# Side-chain requirements for a nanobody against Micromonospora ribokinase

The chosen site on ribokinase from Micromonospora poses a problem of mixed chemistry. Helices and neighbouring strands expose small aliphatic residues, aromatic rings and prolines, while an acidic loop and other polar groups lie close by. A binder has to cover the nonpolar surface without leaving buried polar groups short of partners. Binding is not measured here: every structure and outcome is a computational prediction.

Target sequence: MLGRHHDDPTVAARELRKLGPRAAVVTAGPRGAAYSDADDTVLVPAQQVNVINTSGAGDTFLGTLAARLAHQFPLFHAVADGVAAATNFVRSGKQQ

Starting nanobody (VHH): EVQLVESGGGLVQAGGSLRLSCVASGIITDNNLLAWYRQPPGNERDWVATILGRKIAYADSVKGRFTVSRDNAKNTLYLQMNSLEPEDTATYYCWDQLYDIWGQGTLVTVSS

The two are predicted to dock like this:
């Protein structure tokens, strides 16, 4: 259950995990993504960059995550790769 | 402008141990996700281990033999490698996900 008073993605991930899944991931745009499992909850931060266009950032995150999971990376690391990929996608001047 | 420098690589016999270090030129904290990768000769770079705060994950091929740790006071990431096998031969790289930067690598050679 997401708390209405919390903009903190780590709180949201922890609450979602309590609903049953073994792990939960909550994306938070420029803040990165929160990951929660049975052991702990952590924020996988994103580098602050100049953002020109965020259209497609979610798809980039999910695509990278899916590719890493297909290569049997742990979910925790796959989330980290997804955050990095989405950050590179949205930064101006880096995508020539 | 953070830079990462790996050290501790070398030649070791199978069954032996090595400890790799990765020193950051800037401050690292529990908010930096840090990882070890390795690139065997003639192969692609493979993920080895990741640490963020207290969260740690390992590739199946190294679980139980490798341990990642960090010393934030020294801005250093470590990889303790035990029970080394010839298949562990590779150049080992550290990665700081927050800044998307890599070290230059340190070569580990495990002889039979």
């Amino acid at each position: 259950m997401l708390g209405r008073h919390h903009d903190d993605p780590t709180v949201a991930a922890r609450e979602l995990r309590k609903l049953g899944p073994r792990a939960a991931v909550v994306t938070a745009g420029p803040r990165g993504a929160a990951y929660s499992d049975a052991d702990d909850t952590v924020l996988v931060p994103a580098q602050q960059v100049n953002v020109i266009n965020t259209s497609g950032a979610g798809d980039t995150f999910l695509g990278t995550l899916a590719a890493r999971l297909a290569h049997q990376f742990p979910l925790f690391h796959a989330v980290a790769d997804g955050v990095a990929a989405a950050t590179n996608f949205v930064r101006s001047g880096k995508q020539q | 402008e953070v830079q990462l420098v790996e050290s501790g690589g070398g030649l070791v016999q199978a069954g032996g141990s090595l400890r790799l270090s990765c020193v950051a030129s800037g401050i690292i904290t529990d908010n930096n996700l840090l990882a070890w990768y390795r690139q065997p000769p003639g192969n692609e770079r493979d993920w080895v281990a990741t640490i963020l705060g207290r969260k740690i994950a390992y590739a199946d091929s190294v679980k139980g033999r490798f341990t990642v740790s960090r010393d934030n006071a020294k801005n250093t990431l470590y990889l303790q490698m035990n029970s080394l096998e010839p298949e562990d031969t590779a150049t080992y790289y550290c990665w700081d996900q927050l800044y998307d930067i890599w070290g230059q690598g340190t070569l580990v050679t495990v002889s039979s």

Residues are numbered sequentially along each chain, not by an antibody scheme. Substitutions are always in the binder, and each trial is made from and compared with the working design, the best found up to that point.

At the outset, binder framework residues Y37 and W47 meet target H77, with W47 also covering target F73 and P74. Binder L33 in CDR1 and T50, L52 and K55 in CDR2 gather around target F76. CDR3 reaches target P45, A46 and N88.

## Trial 1

With Y58P+D100S, predicted binding is essentially unchanged. Y58 in CDR2 only grazes target P74, and proline makes no lasting contact. In CDR3, serine gives up the hydrogen bond from D100 to target N88. Elsewhere, binder Q97 loses its bond to the target P45 backbone, while binder K55 gains a salt bridge to target D40. Either the lost bonds matter little or the gains offset them. The starting sequence remains the working design.

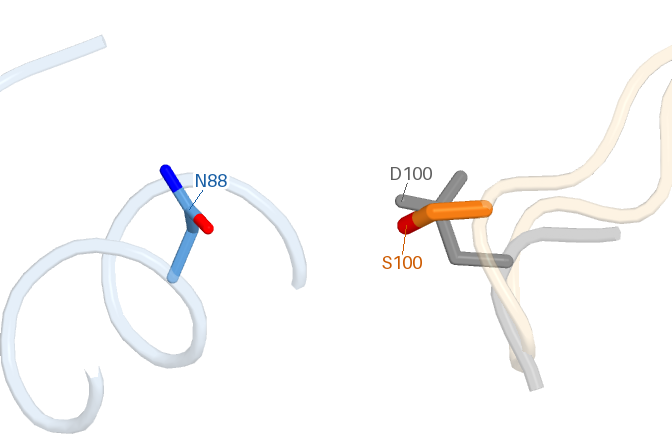
D100S near target N88, with the old side chain in gray, the new one in orange and target residues in blue. Here and below, any dashes link polar atoms that lie close in one sampled model; only those that persist from model to model count as bonds in the text.

## Trial 2

The Q97H+D100A variant is predicted to bind more tightly. At CDR3 position 97, histidine keeps glutamine's hydrogen bond to the target P45 backbone and adds packing against target V44 and A80. A flat ring with polar nitrogens plausibly suits a spot where a backbone group lies among nonpolar side chains.

Alanine at 100 drops the bond to target N88 and has no stable contact in this model. The new packing makes H97 an attractive explanation, although neither substitution is tested alone. Both enter the working design.

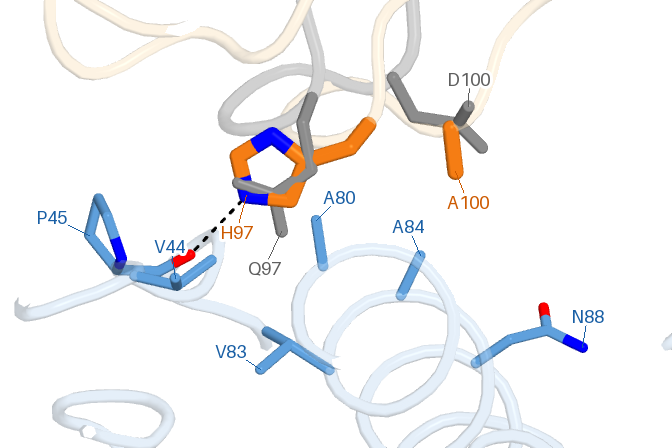
Q97H and D100A with target V44, P45, A80, V83, A84 and N88.

## Trial 3

N31E+K55R is predicted to boost binding. In CDR1, glutamate rests against target P45 as asparagine does. In CDR2, arginine preserves lysine's salt bridge to target D40 and its packing on target F76, and now hydrogen-bonds to target Y35. The broad guanidinium group can donate in several directions, which may suit this acidic edge.

CDR3 also gains contacts: binder W95 packs against target D81 and A84, and the backbone of binder Y99 bonds to target R91. The benefit cannot be divided between the substitutions, and both are carried forward.

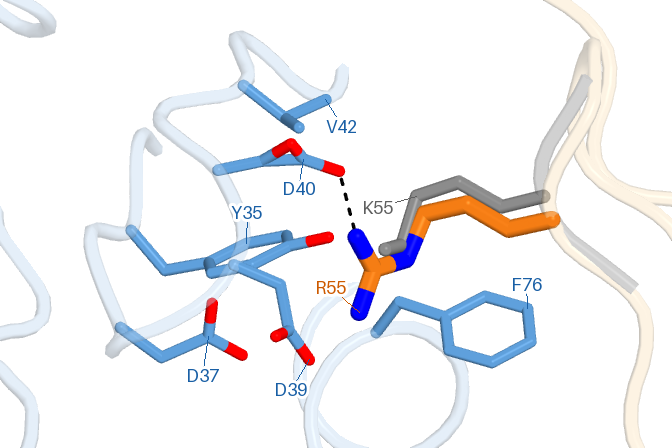
K55R beside target Y35, D37, D39, D40 and F76.

## Trial 4

Predicted affinity is much lower for A57P+H97T+L98R. Proline in CDR2 retains alanine's contacts with target P74 and F76, so the visible damage centres on CDR3. Threonine at 97 still touches target A80 and finds a hydrogen bond to target D81, but loses target V44, V83 and the P45 backbone. Arginine at 98 merely brushes target Q47, whereas leucine lies along target P45, A46 and Q47. New polar bonding apparently cannot repay the lost packing, and the working design stands.

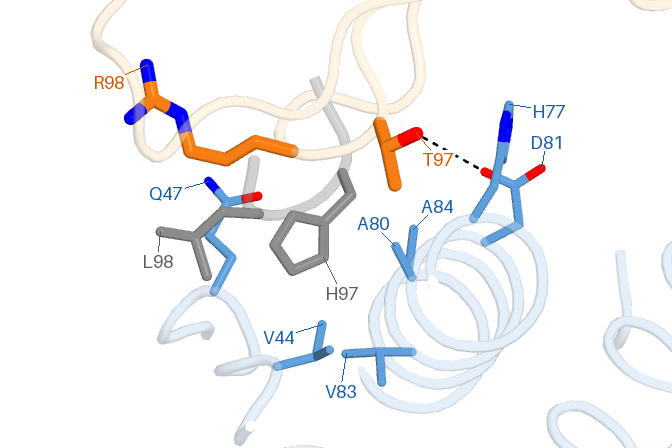
H97T and L98R with target V44, Q47, A80, D81 and V83.

## Trial 5

L33I+A57V+H97Y has a strongly negative predicted effect. No reliable binding arrangement emerges, so only the old contacts can guide interpretation. Binder L33 sits against target F76, H77 and A80, binder A57 against target P74 and F76, and binder H97 among target V44, A80 and V83. Branching near the backbone at 33 and 57, or a longer ring at 97, could disturb these close fits. The variant is set aside.

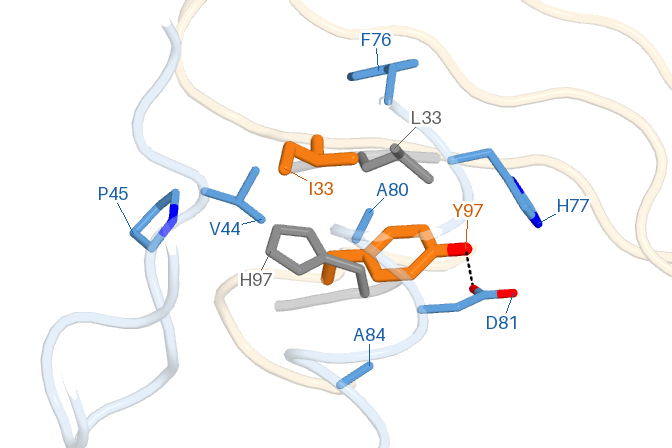
H97Y and L33I with target V44, P45, F76, H77 and A80.

## Trial 6

L33R+Y99F is predicted to bind far more weakly, again without a dependable model of the complex. Arginine puts a long, charged side chain where L33 covers target F76, H77 and A80, which would probably be costly to bury. Y99F removes only a hydroxyl from a CDR3 residue that bonds to target R91 through its backbone. Chemistry makes L33R the likelier cause, though this trial cannot separate the two. Neither is adopted.

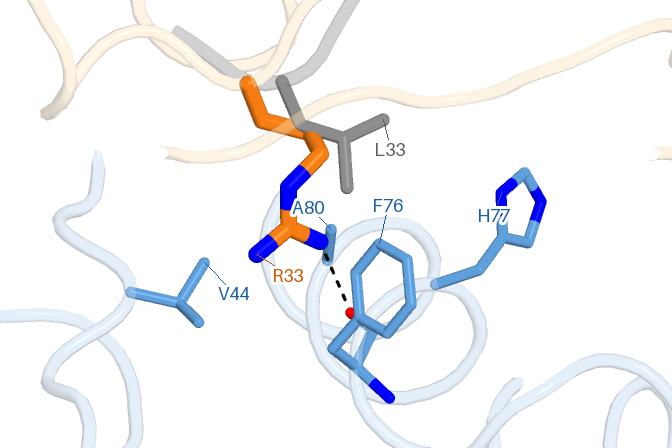
L33R with target V44, F76, H77 and A80.

## Trial 7

Predicted binding is sharply reduced by H97Y+L98A, and the binder cannot be placed with confidence. Tyrosine may be unable to reproduce histidine's combination of packing and a hydrogen bond to the target P45 backbone. Alanine removes most of the side chain that covers target P45, A46 and Q47. Either could unsettle CDR3, and the working design keeps H97 and L98.

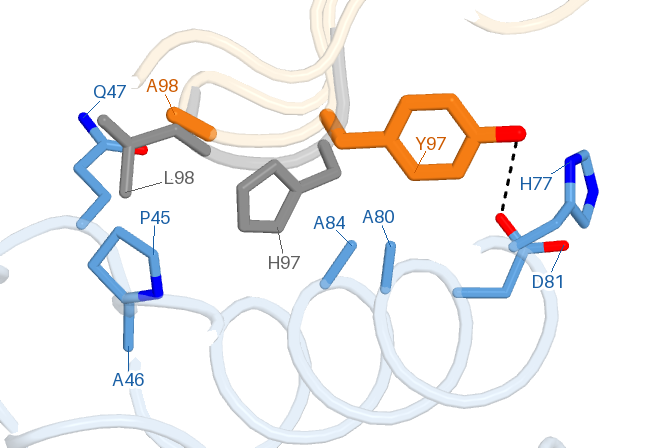
H97Y and L98A with target P45, A46, Q47 and A80.

## Trial 8

T50E+L98W+Y99V is predicted to diminish binding greatly. Glutamate in CDR2 keeps threonine's hydrogen bond to target H77, but loses target F76 and brings negative charge close to target D81. The bond from binder Y37 to target H77 also disappears.

Tryptophan at 98 retains leucine's contacts and extends to target Q48, while valine at 99 loses the backbone bond to target R91. Charge repulsion and lost hydrogen bonds may outweigh the wider coverage, so tryptophan itself cannot be judged. The working design is unaltered.

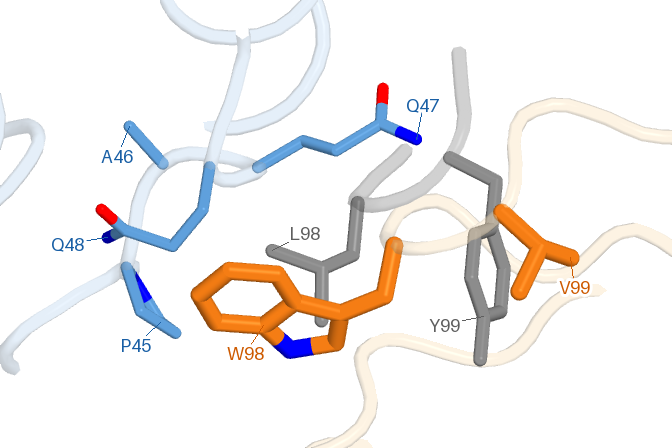
L98W and Y99V with target P45, A46, Q47 and Q48.

## Trial 9

For L52V+Y99V, predicted affinity is far lower. Valine at CDR2 position 52 packs on target F76 just as leucine does. Valine at 99 again lacks the backbone bond to target R91 and only skims target Q47. Its neighbours also lose contacts: binder H97 leaves target V83, and binder A100 leaves target A84 and T87, against which it now rests in the working design. This suggests that the side chain at 99 helps position the whole loop. The pair is not retained.

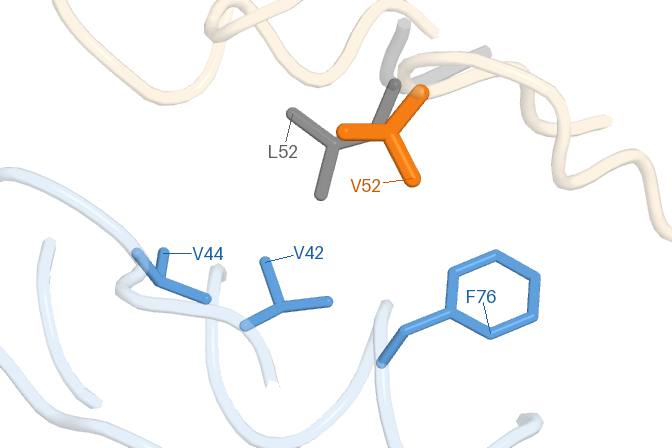
L52V with target V42, V44 and F76.

## Trial 10

The predicted effect of R55K+L98I is negative. Lysine maintains the salt bridge to target D40 and the contact with target F76, but loses arginine's hydrogen bond to target Y35. Isoleucine touches target P45 and Q47 but misses A46, and binder A100 slips off target T87. Conserving charge and hydrophobicity seems insufficient when side-chain shape changes. R55 and L98 stay in the working design.

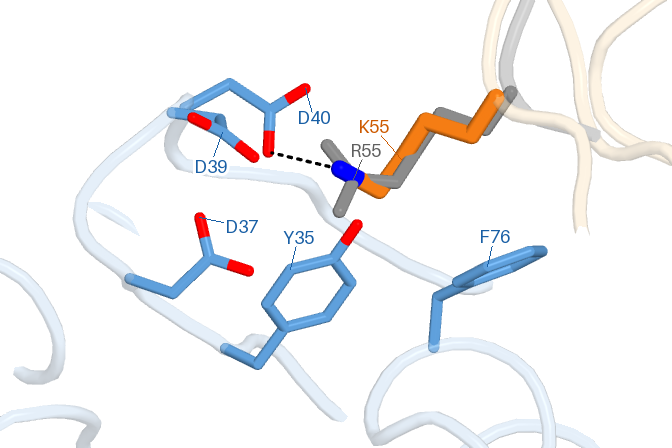
R55K beside target Y35, D37, D39, D40 and F76.

## Trial 11

Predicted binding is improved by L52V+G53R+Y99F. Valine at 52 keeps the contact with target F76. Arginine at CDR2 position 53 packs against target V42, where glycine has no steady contact, and nearby binder R55 gains a salt bridge to target D39. Phenylalanine at 99 preserves the backbone bond to target R91, and the backbone of binder A100 now bonds to target N88.

The tyrosine hydroxyl therefore appears dispensable. Since L52V and Y99F are acceptable here, suspicion for the losses in trials 9 and 6 falls more firmly on Y99V and L33R, respectively. All three substitutions join the working design, with their individual contributions unresolved.

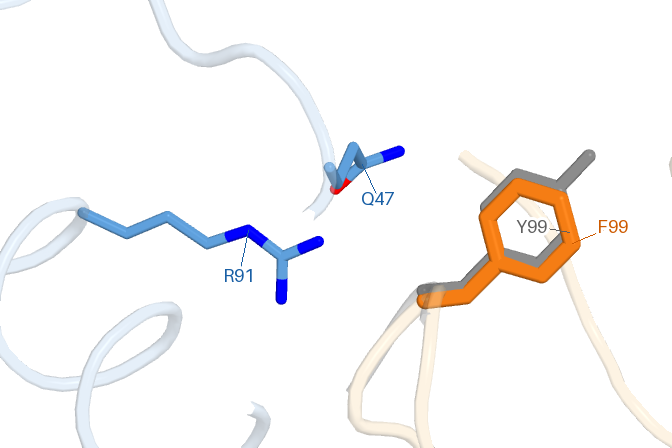
Y99F with target Q47 and R91.

## Trial 12

The L33I+L98G variant is predicted to bind much more weakly and yields no trustworthy complex. Isoleucine reshapes the side chain facing target F76, H77 and A80. Glycine removes the one covering target P45 to Q47 and makes CDR3 more flexible. Both leucines may matter for their fit, but the pairing hides which loss is greater, and both remain in the working design.

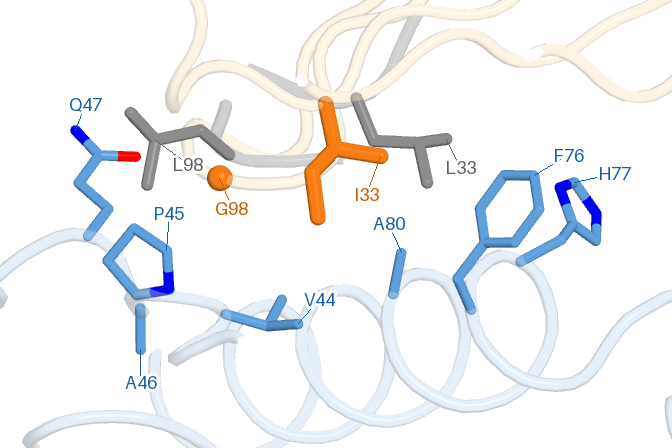
L33I and L98G with target P45, A46, Q47, F76, H77 and A80.

## Trial 13

F99L+A100S greatly reduces predicted binding, leaving the binder's position uncertain. In the working design, these residues make backbone bonds to target R91 and N88, and the A100 methyl group packs on target A84 and T87. Leucine may not support the loop as an aromatic ring does, and serine adds a hydroxyl at a packing contact. Neither explanation can be checked structurally, and the variant is dropped.

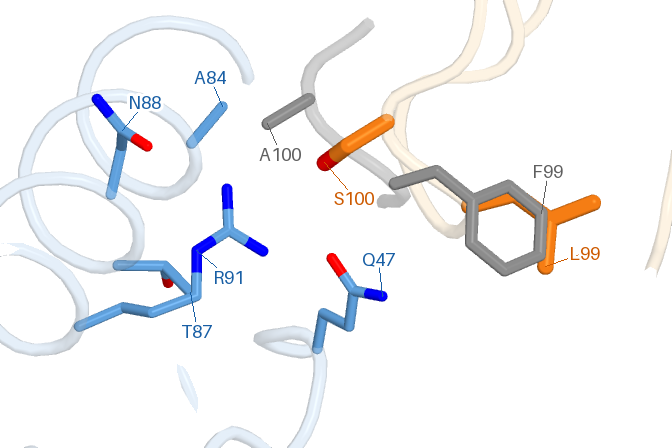
A100S and F99L with target A84, T87, N88 and R91.

## Trial 14

With E31L+F99S, the predicted effect is strongly negative. Leucine at 31 touches target P45 as glutamate does. Serine at 99, like valine earlier, loses the bond to target R91 and makes only glancing contact with target Q47. Binder W95, H97 and A100 lose packing on target H77, V83 and A84, respectively. The recurring pattern suggests that the ring at 99 holds CDR3 in place, even though its bond to the target comes from the backbone. The working design is kept.

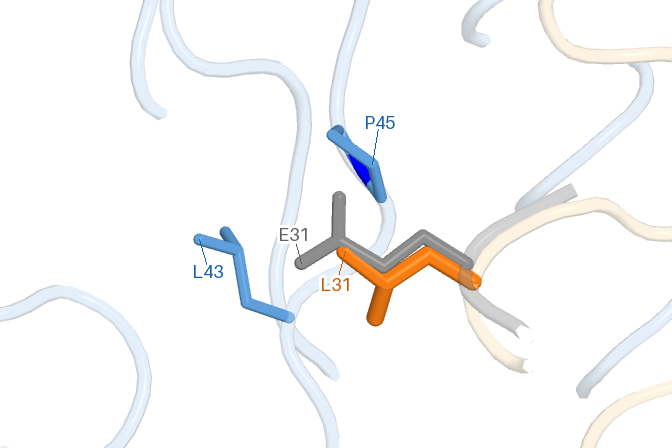
E31L beside target L43 and P45.

## Trial 15

L98Y+F99A is predicted to diminish binding severely, and no credible arrangement is found. Tyrosine replaces the leucine lying along target P45 to Q47 with a larger, rigid group, while alanine strips the ring from the residue bonded to target R91. The result agrees with the other nonaromatic replacements at 99, although tyrosine at 98 may also contribute. Neither substitution is carried forward.

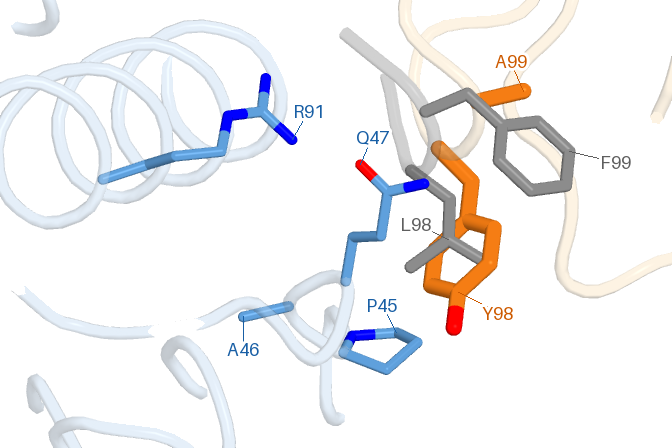
L98Y and F99A with target P45, A46, Q47 and R91.

## Trial 16

Predicted affinity is lower with L33V+A57E. The shorter valine still touches target A80 but no longer reaches target F76 or H77. Glutamate at 57 keeps alanine's contacts with target P74 and F76, while placing a charge beside these nonpolar residues. Lost packing at 33 is the more visible explanation, though the charge may carry its own cost. The working design does not change.

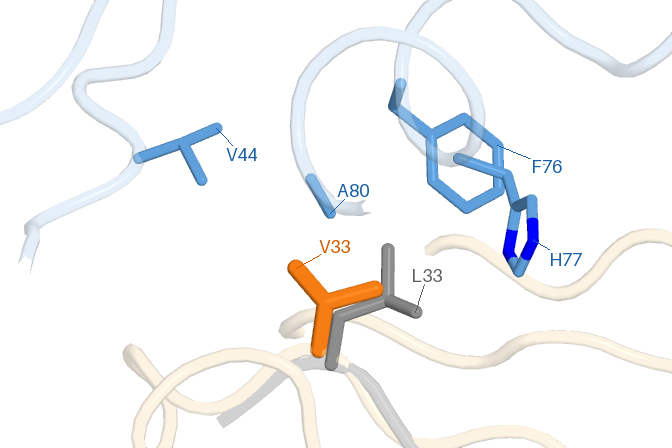
L33V with target V44, F76, H77 and A80.

## Trial 17

R54K+R55A+L98H is predicted to bind far more weakly, with no reliable placement on the target. R54 in CDR2 scarcely meets target D40, and lysine conserves its charge. Alanine at 55, however, cannot form arginine's salt bridges to target D37, D39 and D40, and histidine at 98 puts a polar ring over target P45 and A46. These latter substitutions are the more plausible causes, and the variant is discarded.

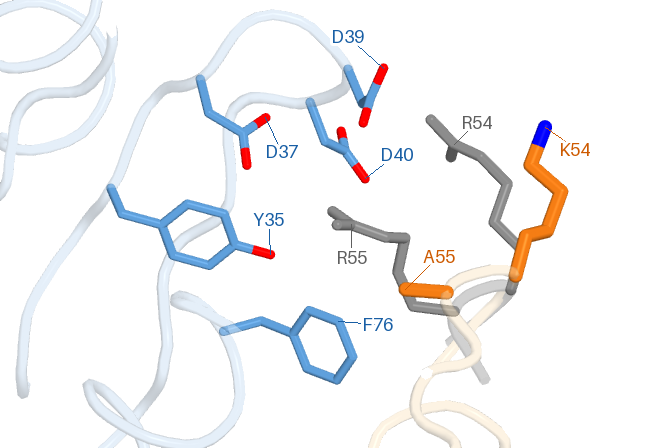
R55A and R54K with target Y35, D37, D39, D40 and F76.

## The final design and the preferences of the site

The best design is that of trial 11, which carries N31E+L52V+G53R+K55R+Q97H+Y99F+D100A. It is predicted to bind much more tightly than the starting nanobody, and its interface is modelled with confidence.

Final sequence: EVQLVESGGGLVQAGGSLRLSCVASGIITDENLLAWYRQPPGNERDWVATIVRRRIAYADSVKGRFTVSRDNAKNTLYLQMNSLEPEDTATYYCWDHLFAIWGQGTLVTVSS

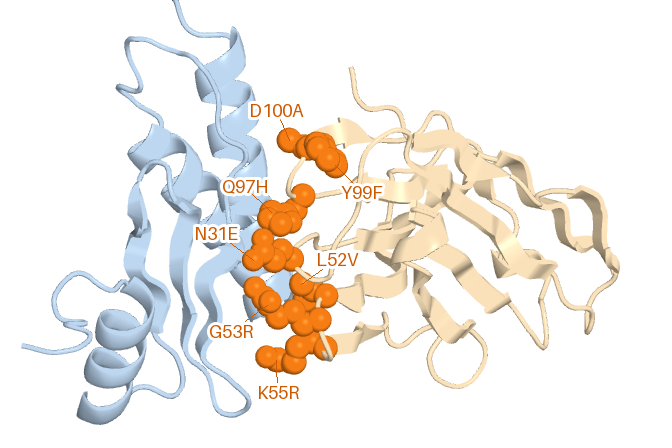
The final complex, with the target in pale blue, the binder in pale orange and side chains that differ from the start as orange spheres.

Because substitutions are always tested in groups, preferences at individual positions are inferences. Around target F76, H77 and A80, the predictions favor leucine at binder position 33, supported by Y37, W47, T50 and a small A57. Binder position 52 accepts leucine or valine. At the target's acidic loop, they favor arginine at binder position 55, with R53 alongside it against target V42.

In CDR3, they favor histidine at 97, which packs on target V44, A80 and V83 while bonding to the P45 backbone, and leucine at 98 over target P45 to Q47. An aromatic residue at binder position 99 and alanine at 100 accompany the backbone bonds to target R91 and N88, while binder W95 covers target H77, D81 and A84.

The predictions argue against shortening, rebranching or charging binder L33, replacing H97 or L98, removing the ring at 99 or the positive charge at 55, and bringing an acidic side chain close to target D81. Overall, they favor closely fitted side chains over the nonpolar centre, with positive charge directed toward the acidic edge.